Target, a CPA2-family potassium/proton antiporter regulatory subunit from Micrococcales (possibly one domain of it): MQITQTLLPGVGMRYDMTTARGVPLSVVVHREGQADLCVLDRDDPDDVRLQLALNEDEVDALAELLGAARIAEGLLDVTRAIPGLETARLAIEPGSPFAGHPLGSTRARTLTGCSIVAIVRGDDVVAAPGPDERLEAGDVLVVVGSATGIDQLRVRLQPA

Starting design, a 64-residue minibinder: MVWSVLDRLLDMLRYIDSDDDIEELREELERLRERYRDDPIVQNLIDIMLVILDFLAEYRRRRR

The site combines a helical stretch of the target, from Ala63 to Thr79, with the Ile82–Leu85 loop, Arg109, and strands and loops around Ser115, Pro129 and Ser146. The binder faces it with its first and third helices. All structures and effects on binding here are a model's estimates, not measurements.

Problem: What happens on changing the binder's aspartate 47 to alanine, in helix 3?

Solution: The prediction puts this candidate about level with the start, which remains the running best. A salt bridge to the target's Arg109 disappears, as does binder Asn44's packing against Pro129. The bridge seems dispensable, perhaps because binder Asp54 also pairs with Arg109.

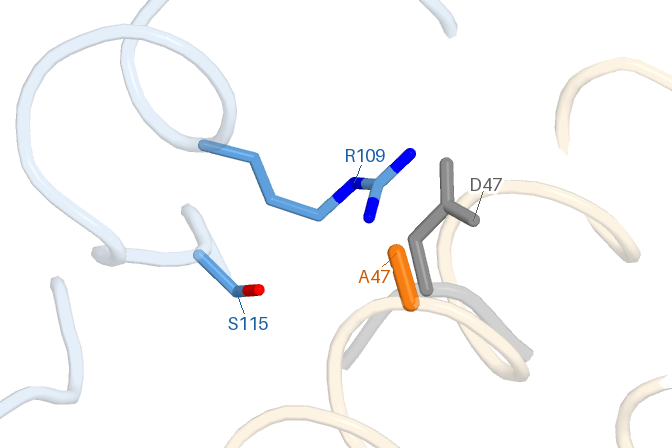
Aspartate 47 to alanine near Arg109 and Ser115, with the old side chain gray, the new one orange and target residues blue. Each close-up shows one of several predicted models, with close polar atoms joined by dashes; the description keeps to bonds found in a majority of the models.

Problem: What about tryptophan 3 to lysine, arginine 14 to methionine and isoleucine 52 to tyrosine together?

Solution: The candidate comes out far behind, with no reliable predicted placement. Trp3 had covered the target's Glu64, Gly67 and Ala68, Ile52 had met Leu75 and Leu85, and Arg14 only grazed the surface. Lost cover or crowding could be responsible, but the substitutions cannot be separated.

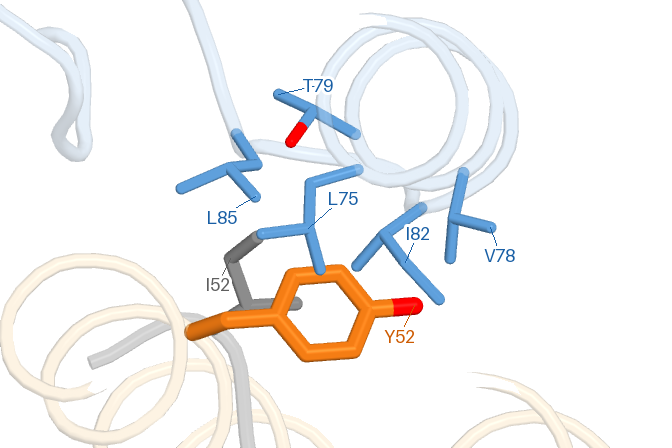
Isoleucine 52 to tyrosine near the target's Leu75, Ile82 and Leu85.

Problem: How does methionine 49 to phenylalanine, in helix 3, fare?

Solution: It comes out ahead in the prediction and becomes the running best. Both side chains rest against the target's Leu75, so the partner is unchanged. A broad, rigid ring may cover that leucine better than a flexible methionine.

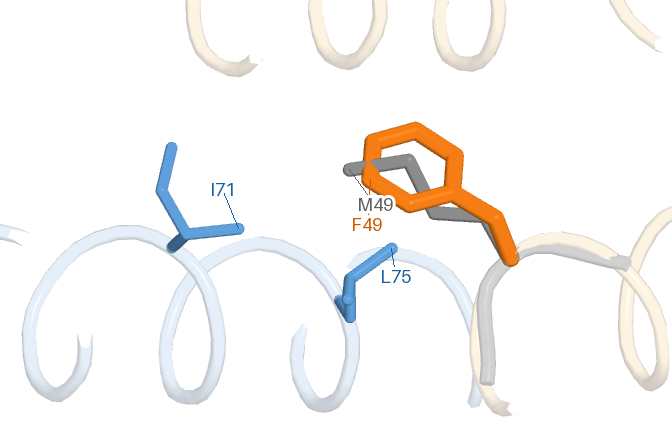
Methionine 49 to phenylalanine beside the target's Ile71 and Leu75.

Problem: What follows from leucine 13 to glutamine, in helix 1?

Solution: This candidate falls far behind, and the model cannot place it with confidence. Leu13 had leaned on the target's Val78, a nonpolar partner that presumably has little to offer an amide.

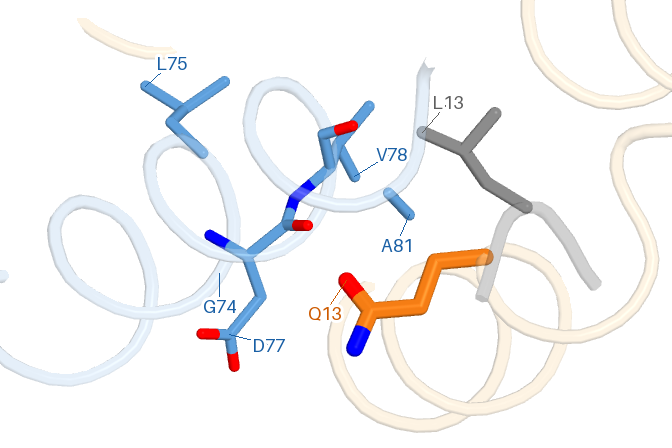
Leucine 13 to glutamine near the target's Leu75 and Val78.

Problem: What does isoleucine 41 to threonine, early in helix 3, do?

Solution: The prediction leaves it far behind. Threonine swaps packing against the target's Glu64 for a hydrogen bond to it. Meanwhile binder Asn44 loses its hydrogen bond to the Ile116 backbone and Leu50 leaves Arg109, losses that may outweigh the new bond.

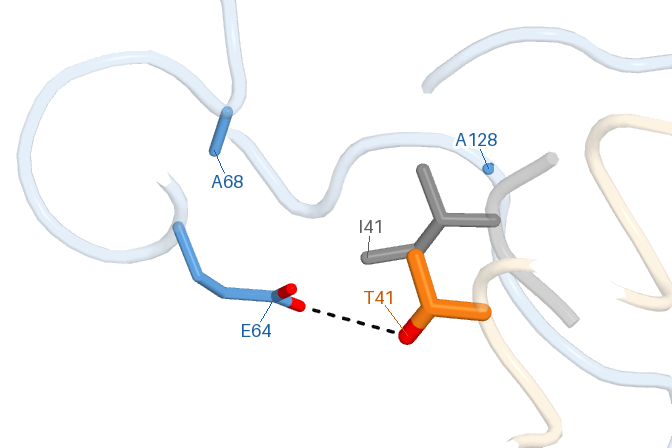
Isoleucine 41 to threonine near the target's Glu64, Ala68 and Ala128.

Problem: How do leucine 10 to histidine, arginine 33 to glutamine and isoleucine 41 to tyrosine fare together?

Solution: They come out far behind, without a dependable modelled complex. Removing Arg33 should ease repulsion from the target's Arg109. However, polar histidine replaces the leucine lying on Gly74 and Leu75, and tyrosine adds bulk beside Glu64. Either might do the damage.

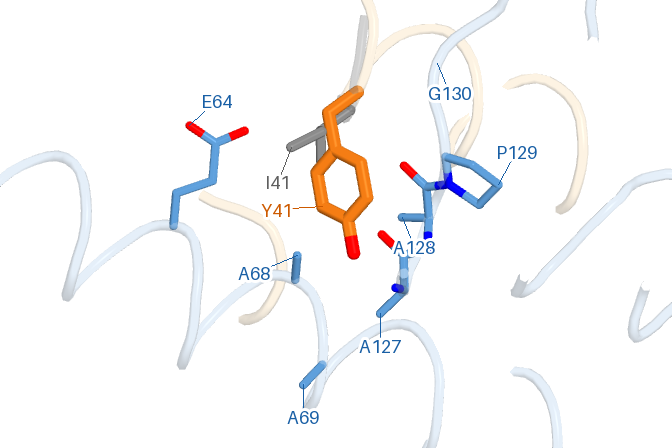
Isoleucine 41 to tyrosine, overlaid on the earlier design's pose, near the target's Glu64, Ala68 and Ala128.

Problem: What comes of phenylalanine 49 to isoleucine?

Solution: Isoleucine lands far behind in the prediction, though it still touches the target's Leu75. Binder Leu45 loses Ala72 and Leu50 loses Arg109, while Arg14 gains Val78 and Asn44 bonds to the Ala128 backbone. Being nonpolar is apparently not enough: a short, β-branched side chain may seat the helix differently from methionine or phenylalanine.

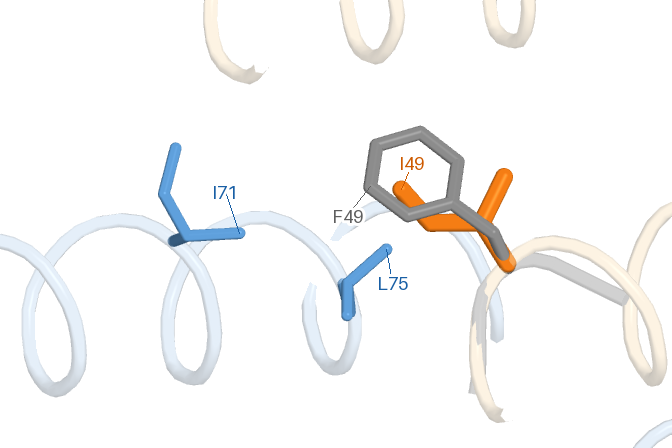
Phenylalanine 49 to isoleucine beside the target's Ile71 and Leu75.

Problem: What is the effect of isoleucine 41 to tryptophan?

Solution: It comes out far behind, and its predicted position is uncertain. The space isoleucine occupied against the target's Glu64 is probably too tight for a large ring, which would also fit the tyrosine result.

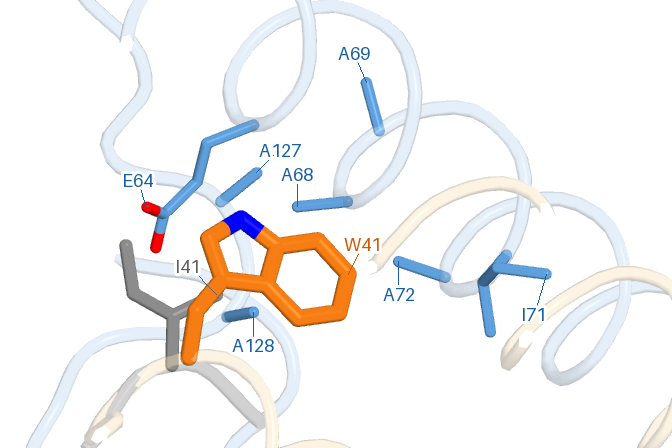
Isoleucine 41 to tryptophan, overlaid on the earlier design's pose, near the target's Glu64, Ala68 and Ala128.

Problem: What about combining aspartate 39 to asparagine, isoleucine 41 to threonine and tyrosine 59 to glutamine?

Solution: The trio comes out ahead in the prediction, and all three pass into the running best. Asn39, in the loop before helix 3, removes a negative charge near the target's Glu64. Thr41 now both hydrogen-bonds to that glutamate and lies against it. Gln59 bonds to the backbone of Pro83, which tyrosine only brushed. Since threonine alone fell far behind, context seems to matter; relieved repulsion is a plausible, unproven contributor.

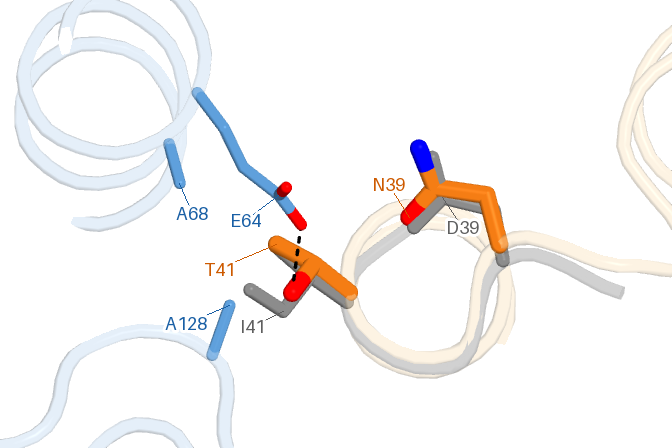
Isoleucine 41 to threonine and aspartate 39 to asparagine near the target's Glu64 and Ala68.

Problem: How does phenylalanine 55 to tyrosine, in helix 3, turn out?

Solution: One added hydroxyl sends the candidate far behind, with no trustworthy predicted arrangement. Phe55 had nestled among the target's Ile82, Gly84, Leu85 and Ser146, which may leave neither room nor a suitable partner for a polar tip.

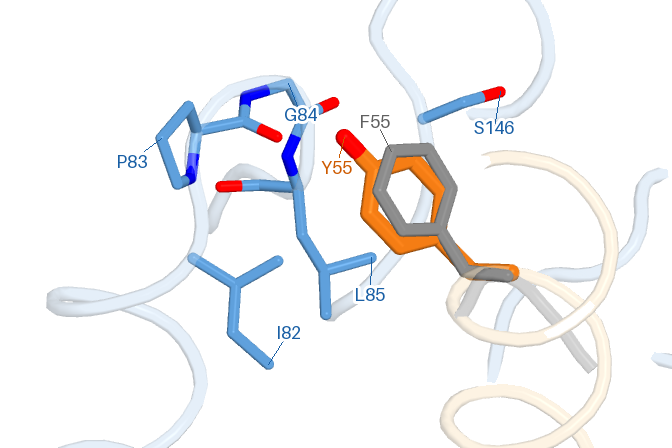
Phenylalanine 55 to tyrosine, overlaid on the earlier design's pose, near the target's Ile82, Leu85 and Ser146.

Problem: What results from leucine 6 to isoleucine, aspartate 7 to glutamate and leucine 50 to methionine?

Solution: In the prediction, the set comes out behind. Ile6 still meets the target's Ile71. Glu7 keeps the salt bridge to Arg70 but lies against Ile71 instead, and Met50 fails to hold leucine's contact with Arg109. That loss may matter, though it is not tested alone.

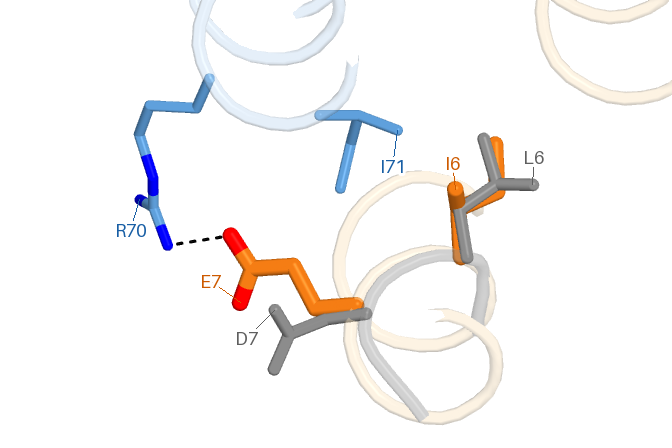
Aspartate 7 to glutamate and leucine 6 to isoleucine beside the target's Arg70 and Ile71.

Problem: And threonine 41 to proline, leucine 50 to phenylalanine and leucine 56 to lysine?

Solution: This candidate comes out behind in the prediction. The new residues still touch the target's Glu64, Arg109 and Ile82, respectively. But proline cannot donate threonine's hydrogen bond, lysine brings charge to a nonpolar neighbor, and binder Phe55 loses Ser146. Any of these could contribute.

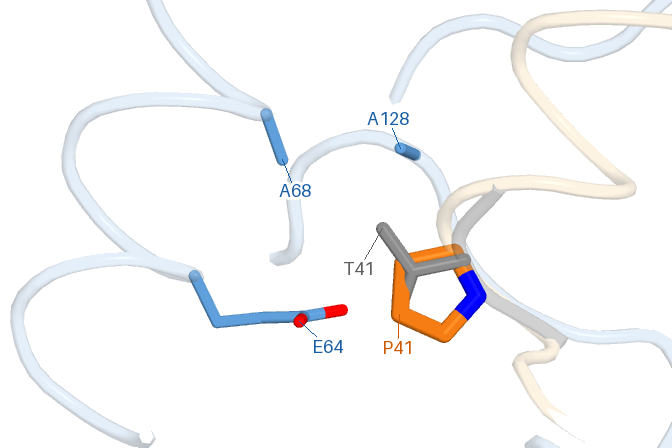
Threonine 41 to proline near the target's Glu64, Ala68 and Ala128.

Problem: Where do leucine 13 to lysine, leucine 50 to isoleucine and valine 51 to proline leave the design?

Solution: They leave it far behind, with no settled placement in the prediction. Leu13 had met the target's Val78, Leu50 its Arg109, and Val51 a patch of Arg109, Gly113, Cys114, Ser115 and Val144. Proline in mid-helix and a charge beside Val78 are both reasonable suspects.

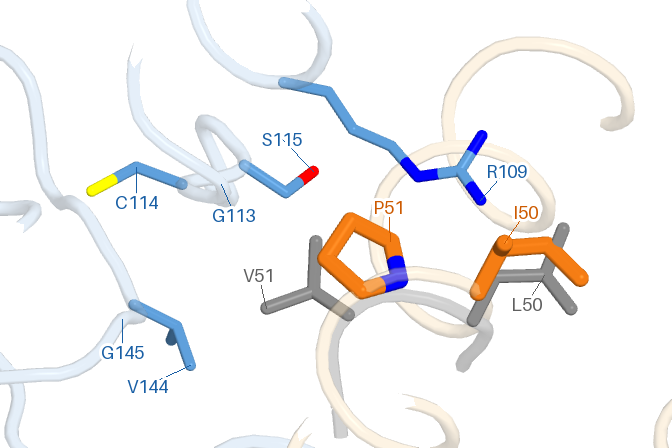
Valine 51 to proline and leucine 50 to isoleucine, overlaid on the earlier design's pose, near the target's Arg109, Ser115 and Val144.

Problem: What does isoleucine 48 to threonine, in helix 3, bring?

Solution: The prediction puts it ahead, making it the running best. Threonine keeps isoleucine's contacts with the target's Leu75, Ser115 and Val117 and adds a hydrogen bond to Ser115. Its methyl and hydroxyl likely suit this partly nonpolar, partly polar spot.

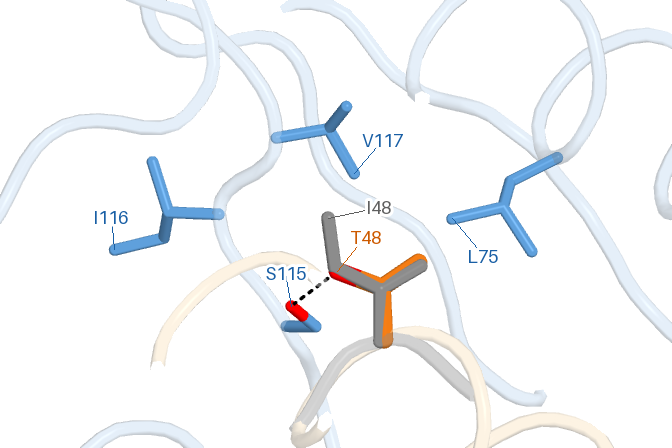
Isoleucine 48 to threonine near the target's Leu75, Ser115 and Val117.

Problem: How does phenylalanine 55 to lysine compare?

Solution: Lysine comes out far behind, and the modelled docking becomes unreliable. A flexible, charged chain presumably cannot replace the ring against the target's Ile82 and Leu85. Like tyrosine, it brings polarity to a place that seems to disfavor it.

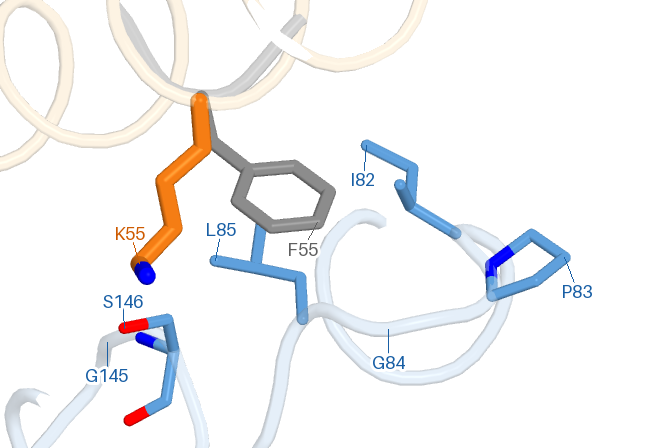
Phenylalanine 55 to lysine, overlaid on the earlier design's pose, near the target's Ile82, Leu85 and Ser146.

Problem: What happens with glutamine 59 to valine, late in helix 3?

Solution: The two come out roughly even in the prediction, so glutamine stays. Valine gives up the hydrogen bond to the target's Pro83 backbone and finds no lasting contact, suggesting that this bond contributes little.

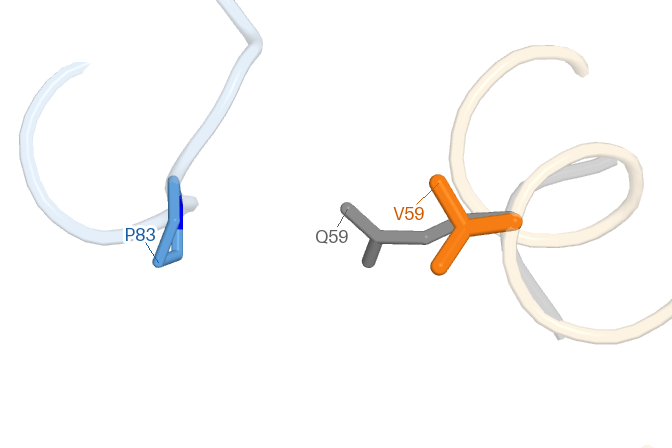
Glutamine 59 to valine beside the target's Pro83.

The best design overall carries Asn39, Thr41, Thr48, Phe49 and Gln59, and comes out far ahead of the start, with a confidently predicted interface: MVWSVLDRLLDMLRYIDSDDDIEELREELERLRERYRDNPTVQNLIDTFLVILDFLAEQRRRRR

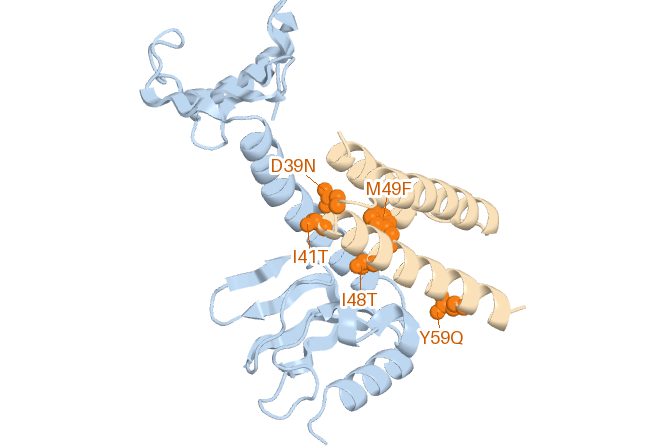
The final complex, target pale blue and binder pale orange, with side chains that differ from the start as orange spheres.

The predictions favor a largely nonpolar binder face: phenylalanine at 49 against the target's Leu75, phenylalanine at 55 against Ile82 and Leu85, and leucine at 13 against Val78. Binder Trp3, Leu6, Leu10, Leu45, Leu50, Val51 and Ile52 complete that surface, though none is tested alone.

Polar groups are favored where they have partners, most clearly binder Thr48 with the target's Ser115. Thr41 suits Glu64 only in company, here with Asn39 and Gln59. Binder Asn44 bonds to the target's backbone, and Asp7 and Asp54 pair with Arg70 and Arg109, while the Asp47 salt bridge and Gln59 hydrogen bond each appear optional.

The predictions argue against polar or charged side chains at binder positions 13 and 55, large rings at 41, isoleucine at 49 and, less certainly, proline within helix 3.